# Fitting an antibody to a PKD domain-containing protein

How does an antibody hold a site made largely of loop, where small nonpolar side chains and prolines lie among glutamates and exposed backbone? Burying nonpolar surface helps, but every polar group taken out of water needs a new partner. That is the problem posed by our target, a PKD domain-containing protein from Pseudomonadota.

Target sequence: MFRALGGGLIVNQGRKNVQSKIRRGIYRHYKGKRYEVLDVARHSESEEWLVVYRALYGDYGLWVRPVTLFLEPVATPEGEVPRFALEKAF

Starting antibody Fv: VH: EVKLVESGGGLVQPGGSLRLACATSGFTFSDTGMSWVRQPPGKALEWLGFISDKEQGETTEYSASVKGRFTISRDNSQSSLYLQMNTLRAEDSATYYCARPLSMRDSSREYWGQGTLVTVSA VL: DIVMTQSPSSLAVSAGEKVTMNCKSSQSLLAPDTNIYYLAWYQQKPGQSPKLLIYWADSRASGVPDRFTGSGSGTDFALTISSVQAEDLAVYYCKQSVKRTTFGGGTKLEIK

The two are predicted to dock like this:
Amino acid sequence: MFRALGGGLIVNQGRKNVQSKIRRGIYRHYKGKRYEVLDVARHSESEEWLVVYRALYGDYGLWVRPVTLFLEPVATPEGEVPRFALEKAF
Amino acid sequence: EVKLVESGGGLVQPGGSLRLACATSGFTFSDTGMSWVRQPPGKALEWLGFISDKEQGETTEYSASVKGRFTISRDNSQSSLYLQMNTLRAEDSATYYCARPLSMRDSSREYWGQGTLVTVSA
Amino acid sequence: DIVMTQSPSSLAVSAGEKVTMNCKSSQSLLAPDTNIYYLAWYQQKPGQSPKLLIYWADSRASGVPDRFTGSGSGTDFALTISSVQAEDLAVYYCKQSVKRTTFGGGTKLEIK
């Protein structure tokens, strides 16, 4: 079950609004590996928005993640940092 | 159910030491960074410091007000967080809270303990 | 450290009224390489631990009523309560987490 975070942002938002928060491009995960965000997609049953992305290592696998979990920061002693940081927008 | 329970507060003389504990349950403690926050009676919240999760190396950072006097540690096998307080002063009198940072996997919730009172008085 | 300044320090209103309280930071709270402000609002009722109300400047935490709205950008943020209820008696704190965490000094809300 997907949870709507941000007051319905995930469920009640149009594609363009979500795309303004999730740009296509190359992202670096905070642990150092890179991913390519291909687009955002709507889950057909829950209607939650998902990020569709590809690992740029290993078998180049395709992954999905709820937008809120993709945007979730990582807590560190020096403050919060993005879990996925945009390196290059397409 | 996520729970955080502080203990170890009490009355202590200036210059003394006290060790606070925060017992946790209901989540994977070793995967989570943790904070200590205090609040003197009738005053604002003050962040004291943070300790990172096991994968990040359990590194710490402290506010300037307590750096050098307080030490945050954790015991992942007991799911417990600690605050060692040395060289206590009257201005350290406060309720001390432990807190788990916001998790999107936990319904966008942040969890705080009930607090434990520390009184530094001659 | 980033200094967080809240205003007013206190206010009193009647149930049903709209209130707005403000939080200003000494630096932008925009997280690098994102469109997200790491600014949160907390409610602390008398004798209780703080409770998260708003994260990312404008997102309500789970179980928070729709009457609570966060807004703002850059260095200027606000919490608005559209129709204050008796149970909203509390001190409200803003907090930034883009760098080492700091809290504002609080705004005490009283209900007449």

All structures and binding outcomes here are predictions, with no experimental measurements behind them. H: and L: mark the binder's heavy and light chains, and unprefixed residues belong to the target. Numbering runs sequentially along each chain, following no antibody scheme. Each mutant is made from, and compared with, the best design so far, which we call the working design.

## CDR-H2 and CDR-L3 along the target loop

Is the H:F50L mutant, altered in CDR-H2, predicted to be a stronger binder than the starting design?

Result: No, weaker. The ring of H:Phe50 lies against Ala75, Thr76 and Pro77. Leucine is also hydrophobic, but may cover this stretch less well than a flat ring. The mutant cannot be placed reliably on the target, so its contacts are unknown.

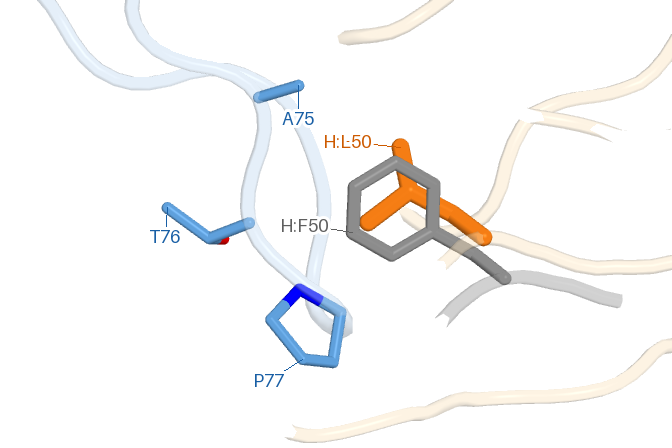
H:F50L beside Ala75, Thr76 and Pro77, with the old side chain gray, the new one orange and target residues blue. Here and below, any dashes link polar atoms that lie close in one sampled model; the description keeps to bonds found in a majority of the models.

If the binder carried L:S97L in CDR-L3, would its predicted binding get stronger?

Result: No, it would weaken greatly. L:Ser97 nestles against Glu80, pairing backbone to backbone and making a further hydrogen bond. Leucine's placement is uncertain, but a bulky side chain that cannot hydrogen-bond plausibly makes a poor neighbor for glutamate.

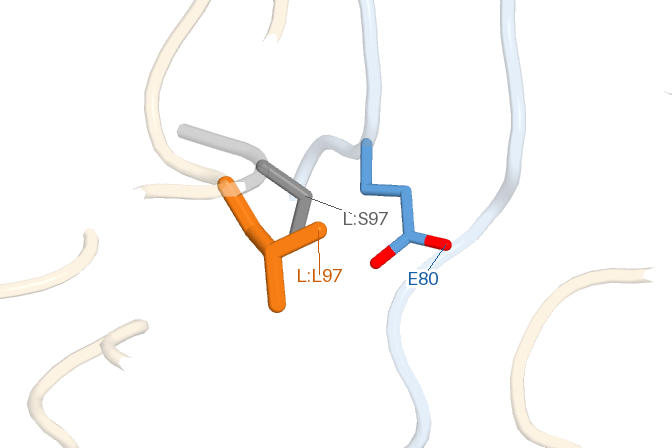
L:S97L beside Glu80.

Up, down, or flat: computed binding after H:F50S?

Result: Down, a long way. No dependable structure emerges, but serine gives up nearly all the surface that covers Ala75 through Pro77, which may be why it costs more than leucine.

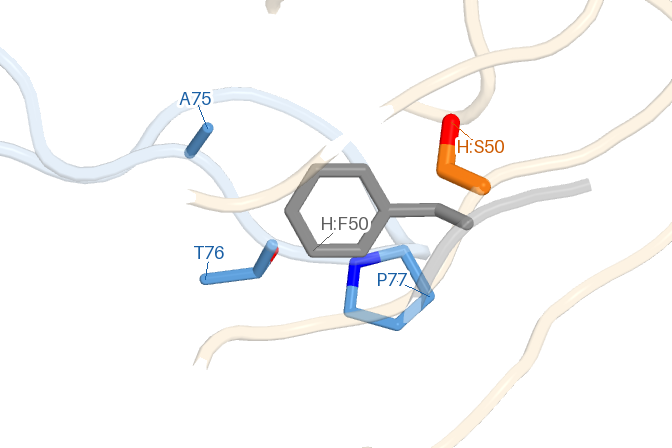
H:F50S with Ala75, Thr76 and Pro77.

Does H:S52L, also in CDR-H2, hurt predicted binding?

Result: Yes, badly. Little H:Ser52 already touches Pro77, so there may be no room for leucine. Crowding remains an inference, since the mutant's binding geometry is unresolved.

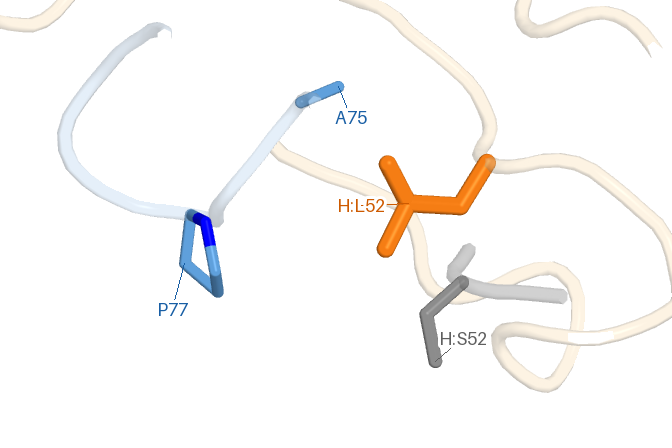
H:S52L near Ala75 and Pro77.

Does H:Q56L, farther along CDR-H2, make this a better binder in the prediction?

Result: Yes, it does. H:Gln56 hydrogen-bonds to the backbone of Ala75, whereas leucine only grazes Tyr30, Val74, Ala75 and Thr76. Such light contact hardly explains the gain, though a nonpolar side chain may shed water more cheaply here. H:Q56L enters the working design.

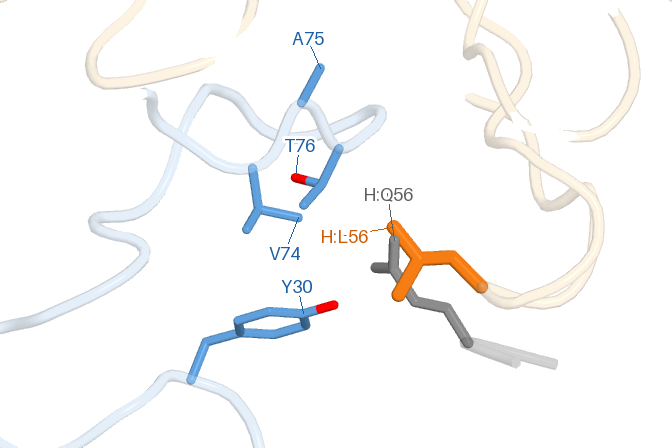
H:Q56L among Tyr30, Val74, Ala75 and Thr76.

Is the L:S97N mutant expected to bind more strongly than the working design?

Result: No, about equally. Asparagine preserves the backbone pairing, the further hydrogen bond and the close fit with Glu80. Set beside the leucine mutant, this suggests that the position needs a compact polar residue. We keep serine.

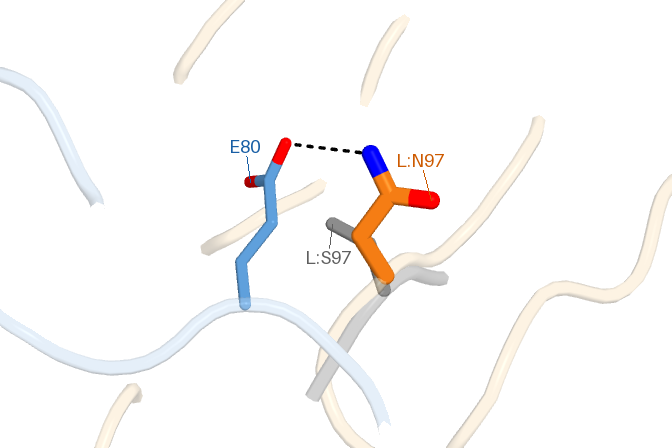
L:S97N beside Glu80.

If the binder carried H:L56F, would modelled binding strengthen?

Result: No, it would weaken sharply. The ring rests against Tyr30 and Val74, and H:Glu55 gains a hydrogen bond to Tyr30, while H:Arg105 loses contact with Leu69. Perhaps accommodating the ring disturbs the fit elsewhere; the local contacts alone would mislead us.

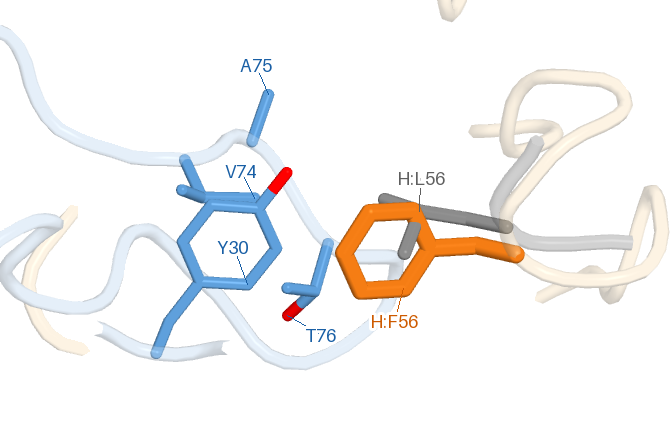
H:L56F among Tyr30, Val74, Ala75 and Thr76.

Does predicted binding go up, go down, or stay flat after H:L56S?

Result: Down, steeply. Serine makes no lasting contact with the target. Leucine thus outperforms polar glutamine, small serine and large phenylalanine, suggesting a preference for a medium-sized nonpolar group.

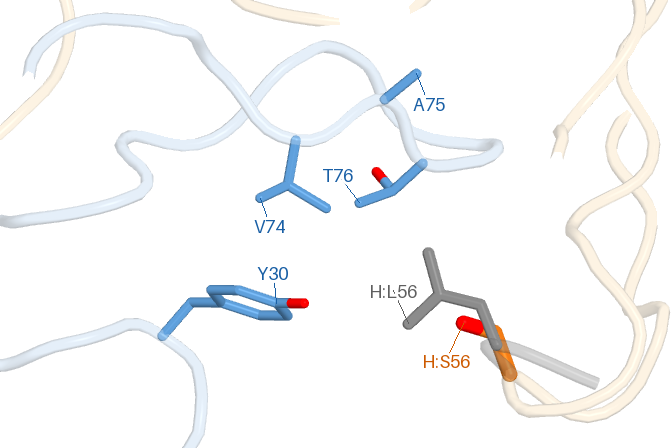
H:L56S with Tyr30, Val74, Ala75 and Thr76.

## The light chain from Glu78 to Pro82

Does L:A31Y in CDR-L1 hurt computed binding?

Result: Yes, severely. L:Ala31 just brushes Pro82. Tyrosine lies against both Val81 and Pro82, but nearby L:Asp33 loses its contact with Ala85. The added bulk may nudge CDR-L1 out of a favorable position.

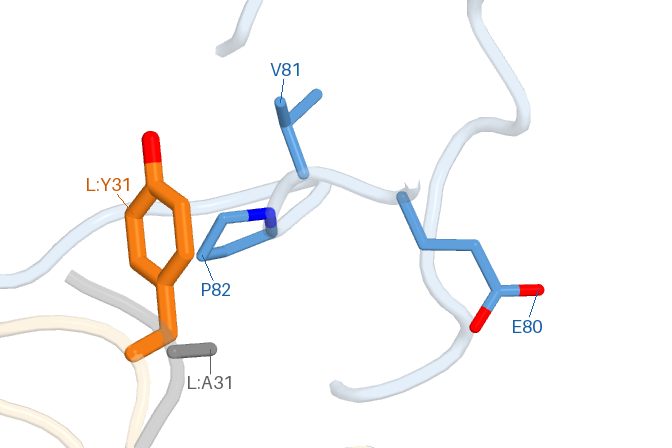
L:A31Y near Glu80, Val81 and Pro82.

Should we expect L:R100G in CDR-L3 to make a better binder?

Result: No, a worse one is predicted. The backbone hydrogen bond with Glu78 survives, but arginine's packing against that residue disappears. Losing a positive charge beside an acidic loop, and loosening the backbone, could add to the cost.

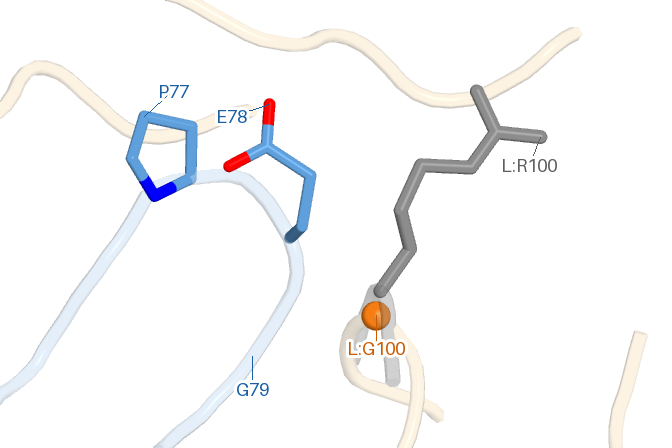
L:R100G beside Pro77, Glu78 and Gly79.

## CDR-H2 around Pro77

Is the H:F50Y mutant a stronger predicted binder than the working design?

Result: No, far weaker. Tyrosine adds only a hydroxyl to the ring covering Ala75 through Pro77, yet the complex can no longer be modelled with confidence. That hydroxyl may lack room or a polar partner. Being aromatic is apparently not enough.

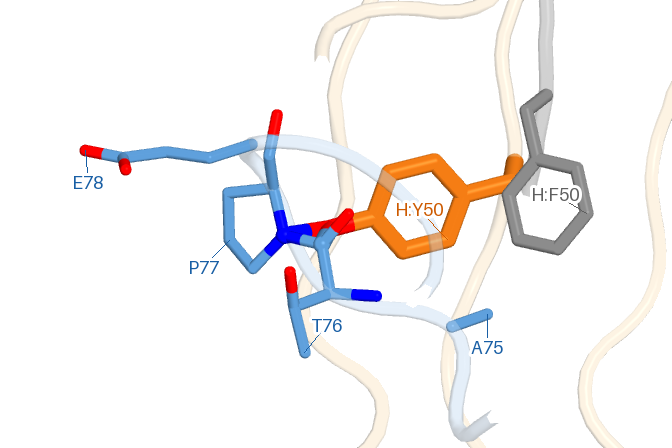
H:F50Y with Ala75, Thr76, Pro77 and Glu78.

If the binder carried H:S52M, would computed binding get stronger?

Result: No, it would become much weaker. Methionine is more flexible than leucine, but it too leaves the binding geometry uncertain. The space where serine meets Pro77 may simply be too small.

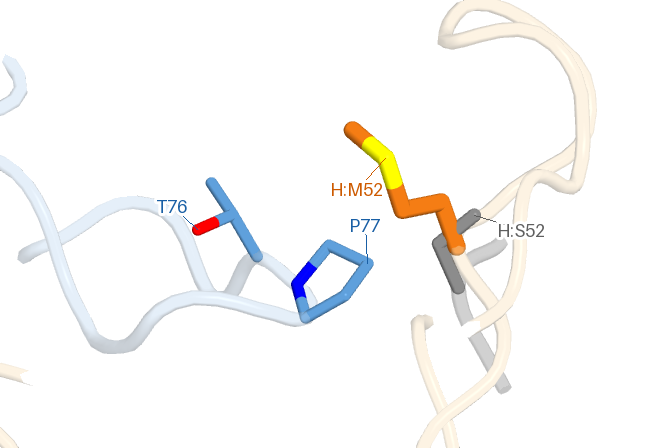
H:S52M beside Thr76 and Pro77.

Up, down, or flat: predicted binding after H:S52L, now with H:Leu56 present?

Result: Far down again, and still without a trustworthy structure. The nearby replacement does not rescue leucine, which fits a size limit beside Pro77.

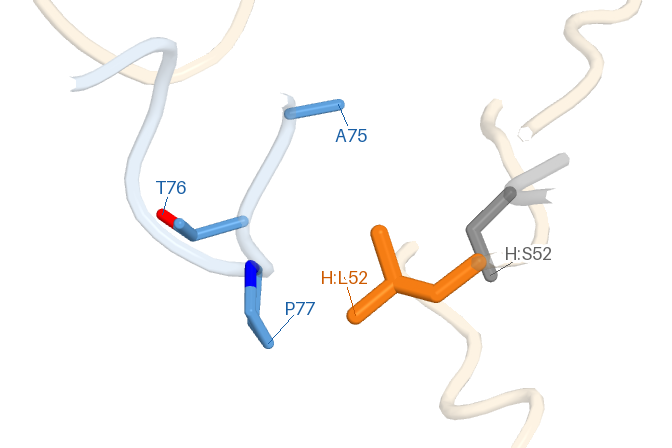
H:S52L with Ala75, Thr76 and Pro77.

## The light-chain loops and CDR-H3

Does L:D33G in CDR-L1 hurt modelled binding?

Result: No, it helps greatly. L:Asp33 leans against Ala85 and Leu86 and forms a backbone-to-backbone hydrogen bond with Leu86. Glycine keeps only that bond, and L:Ile36 also loses contact with Lys21. Lost contacts do not explain a gain. Possibly glycine avoids pressing a charge against nonpolar residues, or lets the backbone pair with less strain. L:D33G joins H:Q56L in the working design.

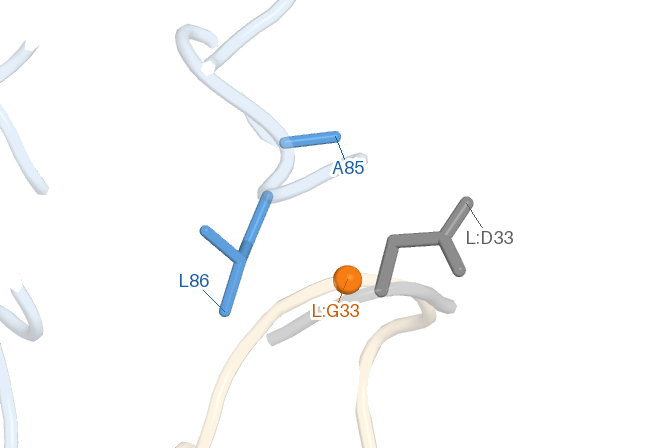
L:D33G beside Ala85 and Leu86.

Does L:N35W, in the same loop, make a better predicted binder?

Result: No, it is about the same. L:Asn35 hydrogen-bonds to the backbone of Ser20; tryptophan instead rests against Arg23 and Leu86. L:Ile36 regains Lys21, but H:Glu61 comes near the similarly charged Glu78. Gains and costs may cancel, and the working design is unchanged.

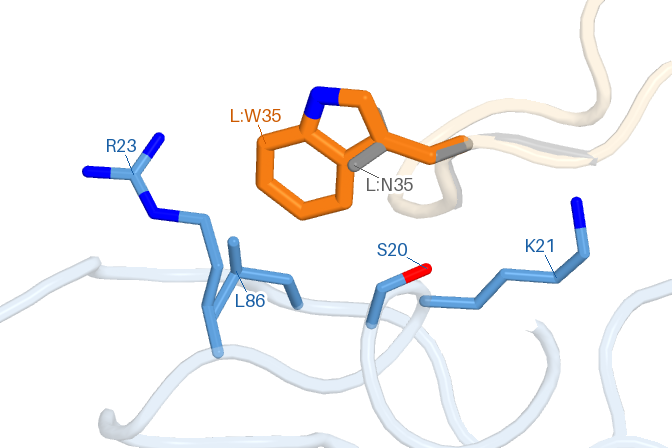
L:N35W among Ser20, Lys21, Arg23 and Leu86.

Is the CDR-H3 mutant H:R105Q computed to be stronger than the working design?

Result: No, equivalent. Glutamine meets Leu69 as arginine does, suggesting that their shared hydrocarbon stem matters more than charge. Arginine stays.

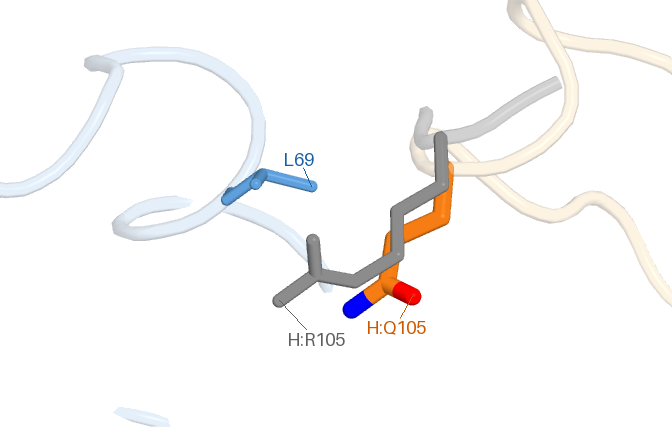
H:R105Q beside Leu69.

If the binder carried L:N35L/I36L/T101Y, spanning CDR-L1 and CDR-L3, would predicted binding get stronger?

Result: Yes, it would. L:Leu35 trades the Ser20 hydrogen bond for contact with Lys21 and Arg23, whose long stems offer nonpolar surface despite their charged tips. L:Leu36 retains Leu71 and also reaches Lys21. Where L:Thr101 has no persistent contact, tyrosine hydrogen-bonds to the backbone of Thr76 and lies against Gly79.

The binder also shifts on the target, bringing H:Pro101 against Ala75. We cannot credit any single replacement, and all three enter the working design together.

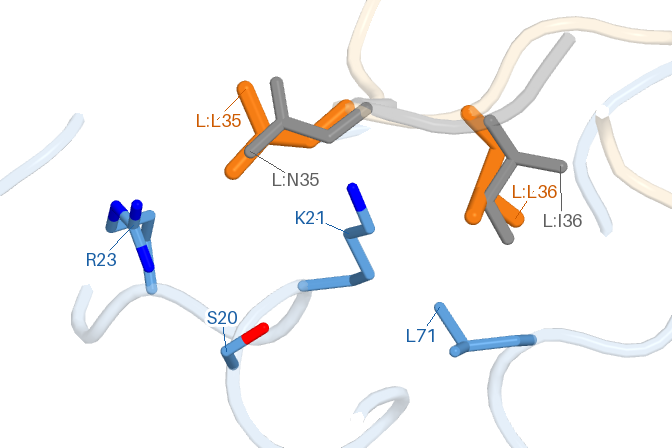
L:N35L/I36L among Ser20, Lys21, Arg23 and Leu71.

Up, down, or flat: computed binding after L:T34D/Y38R/K99N, in those same loops?

Result: Down. L:Asp34 keeps threonine's contact with Pro82, and L:Asn99 skims Glu78 as lisine's replacement with equally little contact. L:Tyr38 covers Pro73 and Glu80, but arginine keeps only Pro73 and forms no salt bridge with the glutamate. The binder shifts, L:Leu35 leaves Lys21 and Arg23 for Leu71 and Leu86, and L:Leu36 loses Lys21. Removing the aromatic ring is a plausible cause, but its effect is not isolated. None of these replacements is kept.

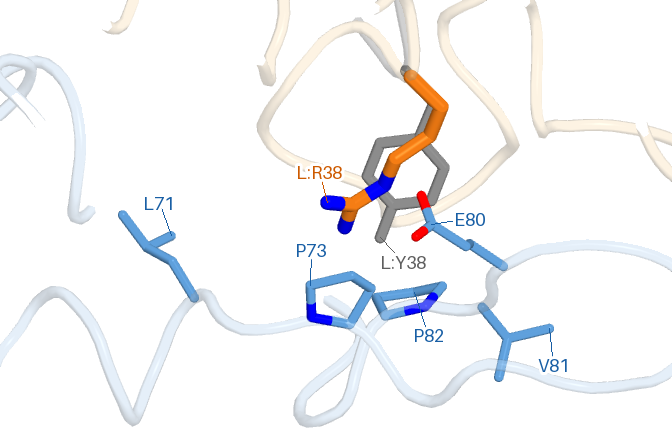
L:Y38R with Leu71, Pro73, Glu80, Val81 and Pro82.

## The whole interface

The best design combines H:Q56L with L:D33G/N35L/I36L/T101Y. It is predicted to bind far better than the start, and its interface is modelled with confidence.

Final sequence: VH: EVKLVESGGGLVQPGGSLRLACATSGFTFSDTGMSWVRQPPGKALEWLGFISDKELGETTEYSASVKGRFTISRDNSQSSLYLQMNTLRAEDSATYYCARPLSMRDSSREYWGQGTLVTVSA VL: DIVMTQSPSSLAVSAGEKVTMNCKSSQSLLAPGTLLYYLAWYQQKPGQSPKLLIYWADSRASGVPDRFTGSGSGTDFALTISSVQAEDLAVYYCKQSVKRYTFGGGTKLEIK

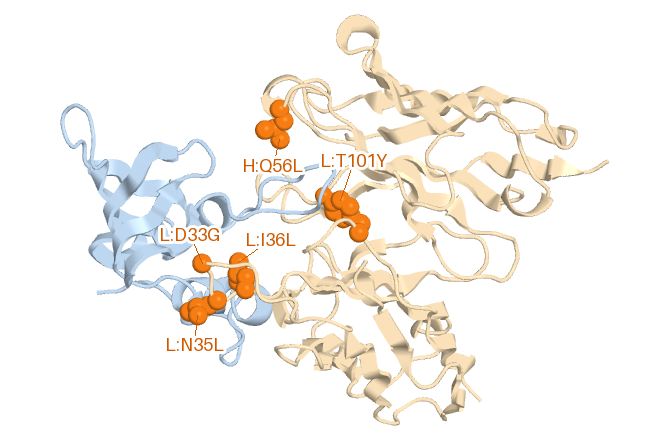
The final complex, with the target pale blue, the binder pale orange and side chains that differ from the start as orange spheres.

So what does this target want? Along Ala75 through Pro77, the predictions favor a close fit: phenylalanine at H:50, a small residue such as serine at H:52, and a medium-sized nonpolar leucine at H:56. Along Glu78 through Glu80, they favor backbone pairing with CDR-L3, supported by compact, polar serine or asparagine at L:97 and by arginine over glycine at L:100.

Beside Leu86, they favor glycine over aspartate at L:33. Leucines at L:35 and L:36 and tyrosine at L:101 are favored as a set. The modelled interface also rests on aromatic L:Tyr38 and L:Trp56 around Pro73, H:Met104 against Thr68 and Glu72, and a salt bridge from H:Glu55 to Lys31, though none of these is tested alone.

The predictions argue against extra bulk at H:52 and L:31, leucine at L:97, phenylalanine or serine at H:56, and even an added hydroxyl at H:50. They favor matching each side chain's size and polarity to its place, since added contact alone is a poor guide to predicted binding.